# Reading an antibody interface with a trigger factor domain

Our target is a protein from Candidatus Saccharibacteria that contains a trigger factor C-terminal domain. The site we are looking at is mostly helical, with acidic side chains beside a hydrophobic patch and a loop near the C-terminus.

Here is the target: MVEDETRTVSAGAQTASFEEPDLTGLTQDQLIDLFVNNLVEEKGQNISETEKQQIADDLKDAVMTEILMSLPDYLVNKINDSFENGTASEEMIESVVEESGIDASKIAEKVMIKFRDDYLNNKEEM

And here is our starting antibody Fv: VH: QVQLQESGPGLVKPSQTLSLTCSFSGFSYKELPLAAGWIRQPSGKGLEWLAHIRLLQRKHYNPSLKSRLTISKDTSKNQVSLKITSVTAADTAVYFCAHFKPPNRSFDYWGQGTLVTVSS VL: DIQMTQSTSSLSASVGDRVTITCRASQSINSYLNWYQQKPGKAVKLLIYYASNLQSGVPSRFSGSGSGTDYTLTISSLQQEDFATYFCQQGLLYPLTFGQGTKLEIK

Co-folded model of the target and the binder:
């Protein structure tokens, strides 16, 4: 979804500096936060920061769910075992995903697009 | 077919710890991730959400039970468990487990429930 | 906490009737509203999620609508197997909360 217009553009000289946010250097969590903020604005609803954070957490879980479902079972078990025994880390998960050869970024993109569609159309699917 | 089955003690004495287990069958990680919650229903009353555990051990608890709750999962056994400490007669209910489905926070598959009675 | 109210606890209807069941939230829940069917001795069944989306495997005679605080489950032509208790549940904020149920009985 591209932000259209306000055009007004010229309206009252508002926003004469219409710059897109610089996304360079944002962390994954920051990109998720920006994605969720845009989604809430697009739906036109006022929700609290607590509600936005809960939506972002849901999206993080949805992405991880699809990544795990794309992994061979032995790697899924390795990740699950690490969480159960408290040894999980971002680095460990990244190494498992790299070992698998899956395209985690593409999976994440597909999940986020579907999440957006469901959210904007009052639908949800795993 | 995905099925969930609750297992519990039936009868628990006041002040003891109530332990419940939910066993998943008929699925694989690729079909249904192991994420589950617990909902209870006292006789003739409504449903009360107690807790759920998500993928990667993320846990949420109903604050009304004042941290008496502990939820955990054992992925190798396809089980999710709930403990309720210091039970009273108010904890008498049918206890359901159900698969938790983010991001809409719904419960798409449920067990049939197990009755737990708290009595002297 | 968000309280969910189903103002009708019991409703009588006949096979073939159009039935509506209502649910009200104590604050806007932005369509984060799910509907469930409960029969004695049976697993609870998810019918509708996000207010209006039909869960896979649920007959098309079930539909949901509403927004903000007011939501409705509709059964367009009641069947014998639809006599059950129906619950709404909000998924917007923790703690997750349910309505007290509406029992649909044979008239």
């Amino acid at each position: 979804m591209v932000e259209d217009e306000t055009r007004t553009v010229s309206a009252g000289a508002q926003t004469a500096s219409f710059e897109e946010p610089d996304l360079t250097g944002l962390t994954q969590d920051q990109l998720i936060d920006l994605f969720v903020n845009n989604l809430v604005e697009e739906k036109g609803q006022n929700i609290s920061e607590t509600e936005k954070q809960q939506i972002a957490d849901d999206l993080k879980d949805a992405v991880m769910t699809e990544i795990l479902m794309s992994l061979p079972d032995y790697l899924v078990n390795k990740i699950n075992d690490s969480f159960e025994n408290g040894t999980a880390s971002e680095e460990m998960i990244e190494s498992v995903v790299e070992e698998s050869g899956i395209d985690a970024s593409k999976i994440a993109e597909k999940v986020m697009i579907k999440f957006r569609d469901d959210y904007l159309n009052n639908k949800e699917e795993m | 077919q995905v099925q969930l089955q609750e297992s519990g003690p039936g009868l628990v004495k006041p002040s003891q710890t109530l332990s419940l287990t939910c066993s998943f069958s008929g699925f694989s990680y690729k079909e249904l991730p192991l994420a589950a919650g617990w909902i209870r229903q006292p006789s003739g009353k409504g449903l009360e959400w107690l807790a759920h555990i998500r993928l990667l051990q993320r846990k949420h608890y109903n604050p009304s039970l004042k941290s008496r709750l502990t939820i955990s999962k054992d992925t190798s056994k396809n089980q999710v468990s709930l403990k309720i400490t210091s039970v009273t007669a108010a904890d008498t209910a049918v206890y359901f487990c159900a698969h938790f489905k983010p991001p809409n926070r719904s419960f798409d598959y449920w067990g049939q429930g197990t009755l737990v009675t708290v009595s002297s | 906490d968000i309280q969910m109210t189903q103002s009708t606890s019991s409703l009588s209807a006949s096979v073939g009737d159009r039935v509506t069941i209502t649910c009200r939230a104590s604050q806007s829940i932005n369509s984060y509203l799910n509907w469930y069917q409960q029969k004695p001795g049976k697993a609870v069944k998810l019918l509708i999620y996000y207010a209006s989306n039909l869960q896979s495997g649920v007959p098309s005679r079930f539909s949901g609508s509403g927004s903000g605080t007011d939501y409705t489950l509709t059964i367009s032509s009641l069947q014998q197997e639809d006599f059950a208790t129906y619950f709404c549940q909000q998924g917007l904020l923790y703690p997750l909360t349910f309505g007290q149920g509406t029992k649909l009985e044979i008239k």

Residues are numbered sequentially along each chain, rather than by an antibody scheme. Every structure and outcome here is computed, and no affinity is measured. Each variant is built on, and compared with, the best design so far, which we call the current lead.

## VH R54→H

We begin in CDR-H2 with VH R54→H, which ranks about level with the start. Arginine forms salt bridges with target D58 and D61. Histidine hydrogen-bonds to D61 instead, and in a shifted pose VL Y94 hydrogen-bonds to target D58, perhaps compensating. We keep arginine.

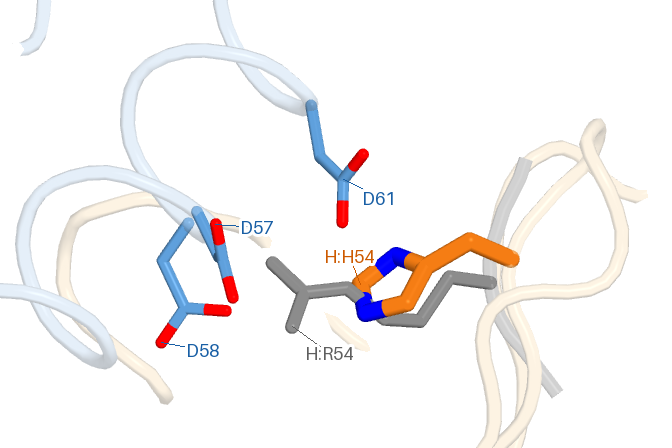
VH R54→H beside target D57, D58 and D61, with the old side chain gray, the new one orange and target residues blue. In every panel, a dashed line is a polar contact in that particular model; the text follows the consensus of the predictions, so the two can differ.

## VH L32→Y

With VH L32→Y, in CDR-H1, predicted affinity hardly moves. Both side chains only graze target M69, so the ring finds no new partner, and leucine stays.

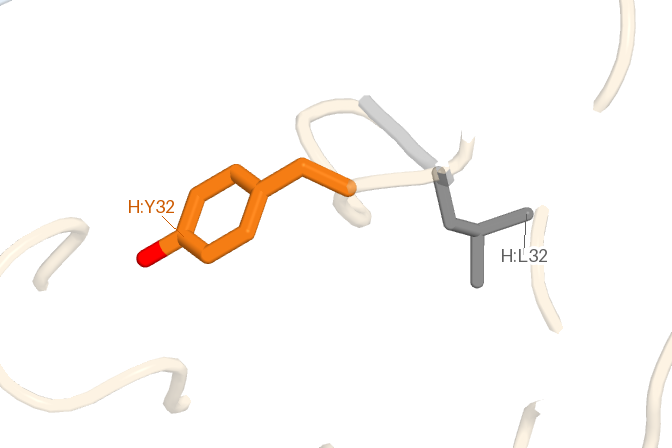
VH L32→Y, with no target residue close enough to draw.

## VH K101→R

In CDR-H3, VH K101→R is a predicted loss. Lysine rests against target M126. Arginine preserves the charge, but the model cannot place this variant reliably, so the contacts offer no explanation.

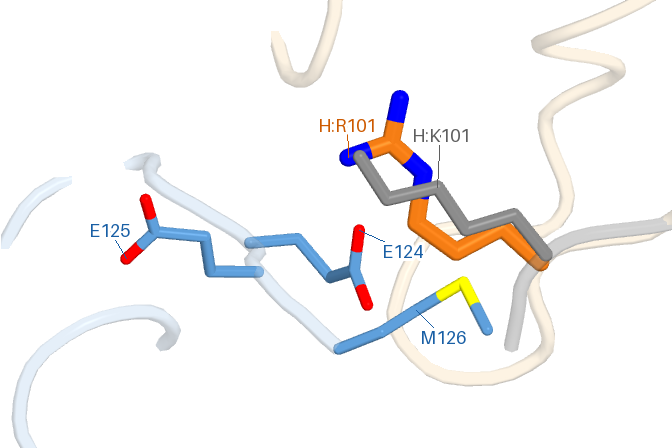
VH K101→R laid onto the earlier design's pose, near target E124, E125 and M126.

## VH L55→D and VH K101→F

Together, VH L55→D and VH K101→F rank worse. In the current lead, the leucine lies against target M64, T65 and L68, and the lysine against target M126. A carboxylate plausibly suits that largely nonpolar patch poorly, but the new pose is uncertain and we cannot separate the two mutations.

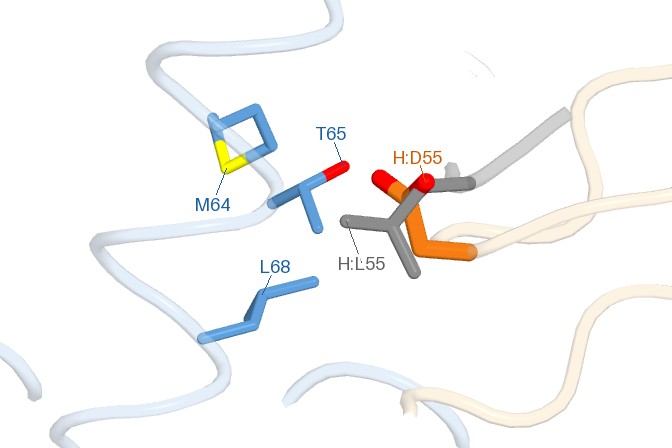
VH L55→D with target M64, T65 and L68.

## VH P102→R

VH P102→R is expected to reduce affinity. This CDR-H3 proline only brushes target D58, and the variant has no dependable pose. Although arginine looks attractive near an acid, proline may matter more for shaping the loop.

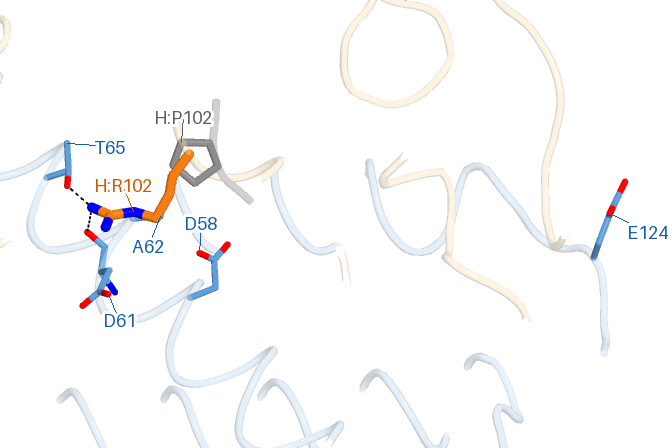
VH P102→R among target D58, D61, A62, T65 and E124.

## VH P103→Y

Next door, predicted affinity falls with VH P103→Y. Proline nestles against target D58, F115 and E124. Tyrosine might crowd that space or loosen the loop, though we have no trustworthy pose to check.

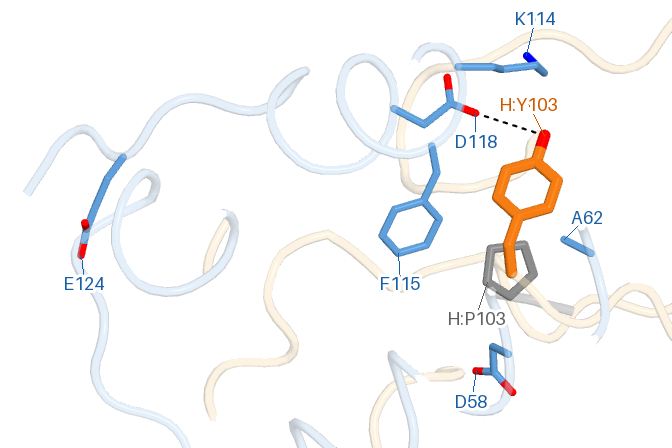
VH P103→Y with target residues including D58, F115 and E124.

## VL N30→W and VL Y32→S

The variant with VL N30→W and VL Y32→S is less likely to bind, by the model. In CDR-L1, the original asparagine meets target Q45 and the tyrosine meets target Y119. One position grows while the other shrinks, and with the pose unresolved we cannot assign the loss to either.

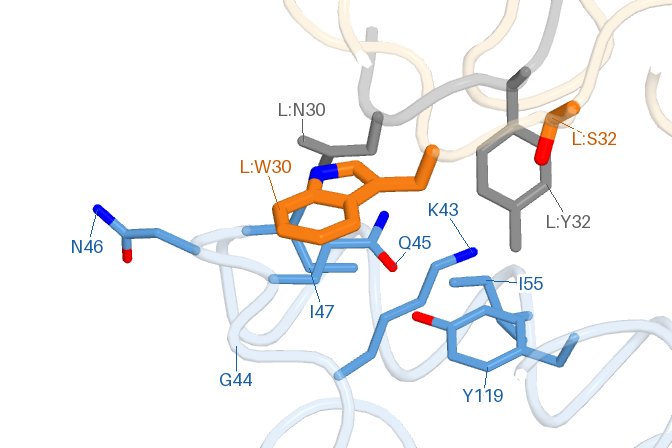
VL N30→W and VL Y32→S near target Q45, I55 and Y119.

## VH R54→H and VL Y49→K

Pairing VH R54→H with the framework mutation VL Y49→K gives a predicted loss. The tyrosine only skims target E124 and E125, and the new contacts cannot be read reliably. Since VH R54→H alone is roughly neutral, we suspect the lysine or the combination.

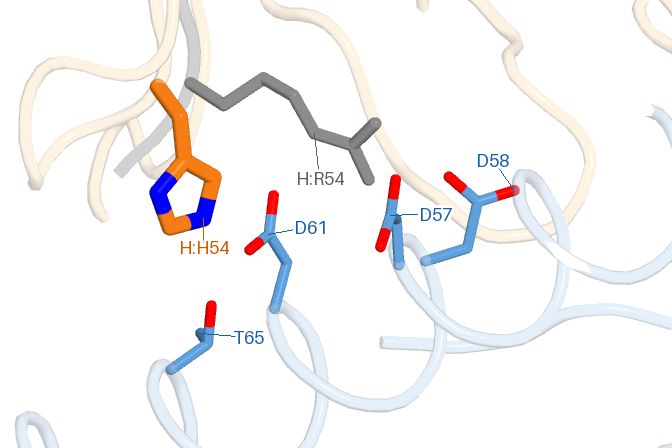
VH R54→H laid onto the earlier design's pose, near target D57, D58, D61 and T65.

## VL S31→N and VL Y32→N

VL S31→N with VL Y32→N leaves the ranking essentially unchanged. VL position 31 stays at the fringe of target N122, while VL position 32 gives up its contact with target Y119, suggesting that this contact is dispensable. The starting design is still the current lead.

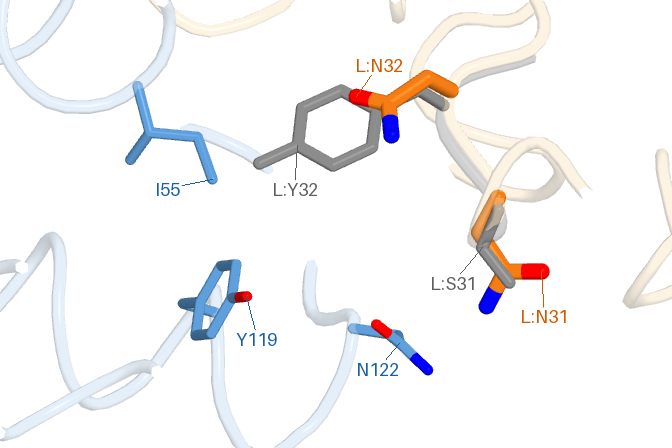
VL S31→N and VL Y32→N with target I55, Y119 and N122.

## VH L55→V and VH Q57→H

Back in CDR-H2, VH L55→V with VH Q57→H brings a large predicted gain. The shorter valine makes only glancing contacts where leucine sits snugly. Histidine keeps glutamine's contact with target F83, reaches target E84 and hydrogen-bonds to target N80. Elsewhere, VH K30 gains a salt bridge to target D73, while VH R58 loses one to target D61.

A ring that both packs and hydrogen-bonds seems well suited here, but neither mutation is tested alone. Both go forward in the current lead.

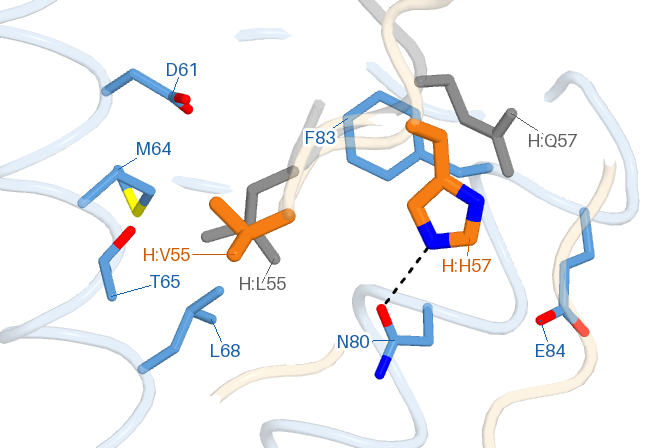
VH L55→V and VH Q57→H with target M64, T65, L68, N80, F83 and E84.

## VH L56→H

Predicted affinity rises with VH L56→H. Leucine contacts target M64 and F83. Histidine keeps M64, lies along target D57 and K60, and hydrogen-bonds to target D57 and D61. As the pose shifts, VH positions 55 and 56 also form backbone hydrogen bonds with target D61. A polar ring apparently suits this boundary between acidic and hydrophobic surface, and we carry it forward.

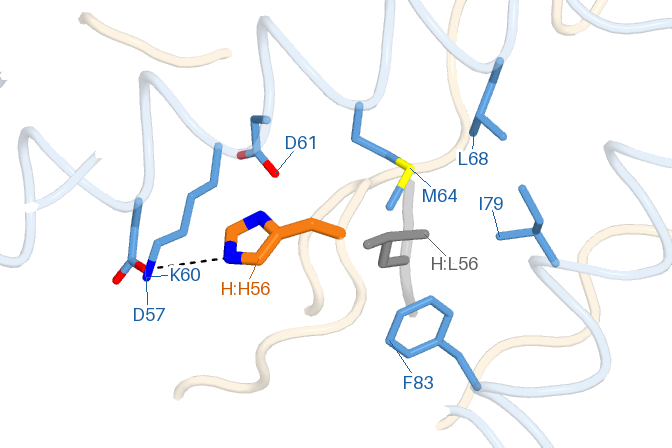
VH L56→H with target residues including D57, K60, D61, M64 and F83.

## VH R105→I

In CDR-H3, VH R105→I ranks far worse. Arginine lies against target Q54 and forms a salt bridge with target D58. Isoleucine touches that aspartate but cannot answer its charge, which probably explains part of the loss. The pose also shifts, and VH V55 loses its backbone hydrogen bond to target D61.

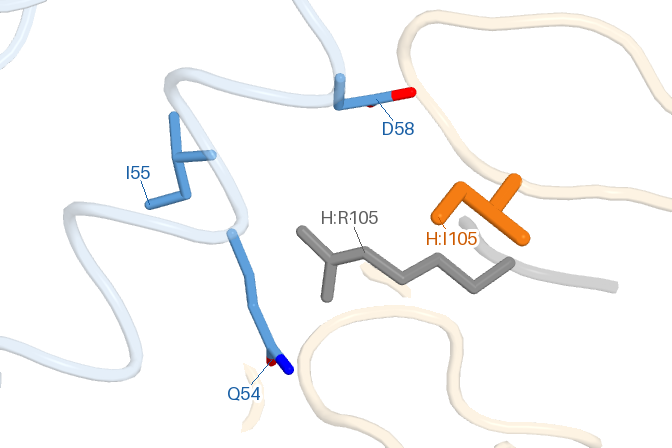
VH R105→I beside target Q54, I55 and D58.

## VH L32→I

VH L32→I makes no appreciable difference to predicted affinity. Neither isomer holds a lasting target contact from this CDR-H1 position, and the current lead stands.

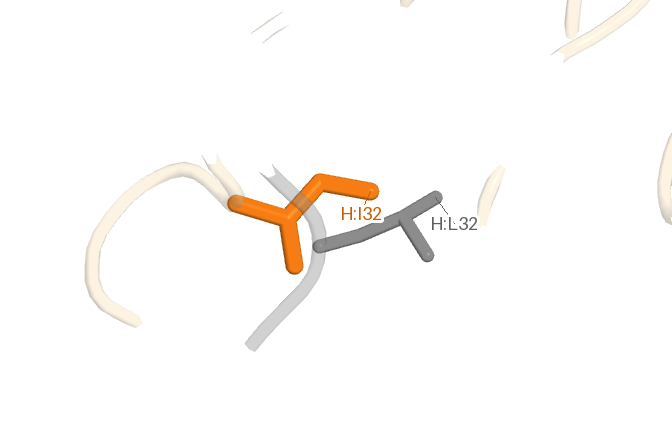
VH L32→I, with no target residue near enough to show.

## VH R105→K

With VH R105→K, predicted affinity falls. Lysine preserves the salt bridge to target D58 but loses target Q54, and the shifted pose again lacks the backbone bond between VH V55 and target D61. The loss is smaller than with isoleucine, suggesting that charge helps, while arginine's reach and broad guanidinium group add something more. Arginine stays.

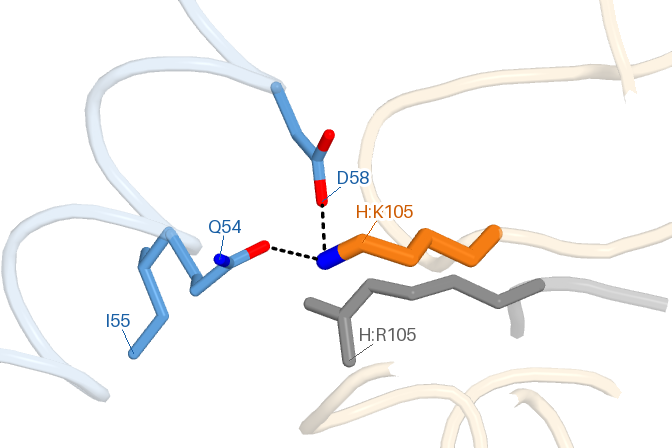
VH R105→K beside target Q54, I55 and D58.

## VH H57→D

VH H57→D produces a large predicted loss. Aspartate still touches target F83, but histidine's hydrogen bond to target N80 and its contact with target E84 disappear. Framework residue VH T75 also loses its backbone hydrogen bond to that glutamate. Repulsion between the two acids is a reasonable explanation, and we keep histidine.

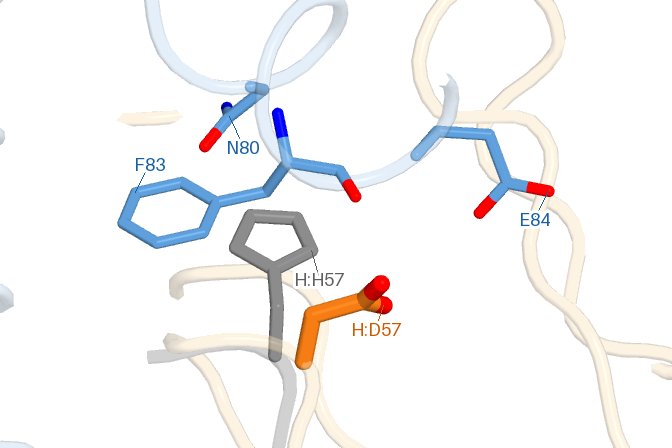
VH H57→D with target N80, F83 and E84.

## VH N104→A

VH N104→A is expected to enhance affinity. Neither residue makes a persistent target contact, so the interface does not tell us why. Perhaps a small side chain lets CDR-H3 settle more comfortably. Alanine joins the current lead.

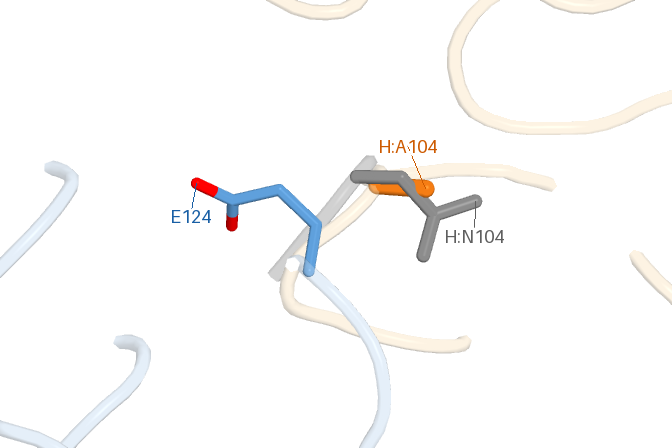
VH N104→A near target E124.

## VH A104→L

At the same position, VH A104→L ranks worse. Leucine reaches target E124, which alanine does not, but a greasy side chain is probably a poor partner for a carboxylate. An added contact need not help, and alanine outranks both larger residues.

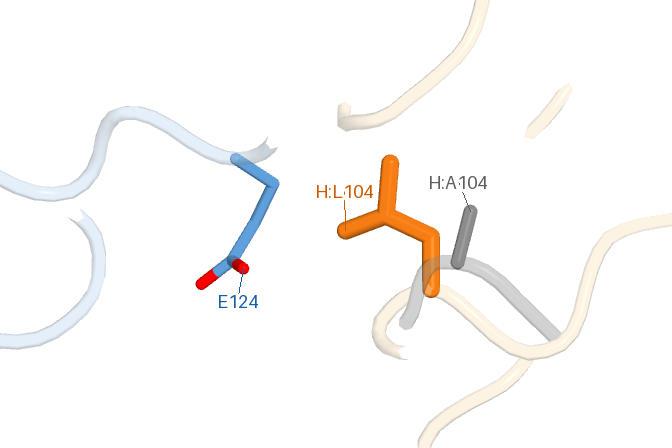
VH A104→L near target E124.

## The design with VH L55→V, L56→H, Q57→H and N104→A

The best design of the series carries these four VH mutations and an unchanged VL. It ranks far better than the start, and its interface is predicted with confidence.

Here is its sequence: VH: QVQLQESGPGLVKPSQTLSLTCSFSGFSYKELPLAAGWIRQPSGKGLEWLAHIRVHHRKHYNPSLKSRLTISKDTSKNQVSLKITSVTAADTAVYFCAHFKPPARSFDYWGQGTLVTVSS VL: DIQMTQSTSSLSASVGDRVTITCRASQSINSYLNWYQQKPGKAVKLLIYYASNLQSGVPSRFSGSGSGTDYTLTISSLQQEDFATYFCQQGLLYPLTFGQGTKLEIK

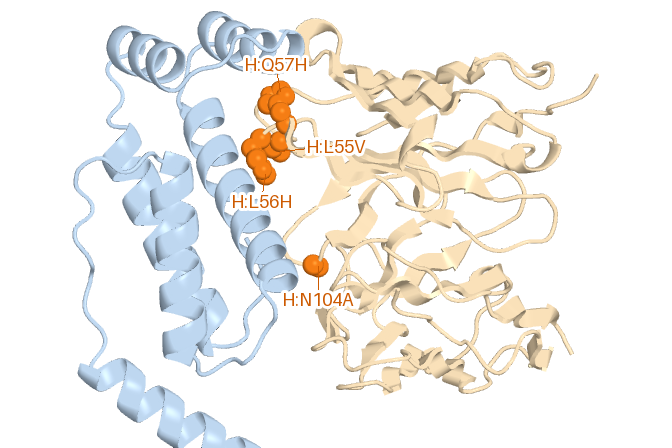
The whole final complex, with the target pale blue, the binder pale orange and side chains that differ from the start as orange spheres.

So what does this target want? The predictions favor an interface carried by CDR-H2 and CDR-H3, with positive charges and hydrogen-bond donors facing target D57, D58 and D61. VH R54, H56, R58 and R105 supply them, with histidine tolerated at VH 54 and arginine preferred at VH 105. They also favor histidine at VH 57 against target N80, F83 and E84, accompanied by a compact hydrophobic residue at VH 55 beside target M64.

Within CDR-H3, the predictions favor keeping VH K101, P102 and P103, with a small residue at VH 104. VH 32 tolerates the replacements tried, and no VL mutation tried brings a predicted gain. The things to avoid are an acid at VH 57 and possibly VH 55, bulky replacements at VH 102 through 104, and loss of the positive charge at VH 105.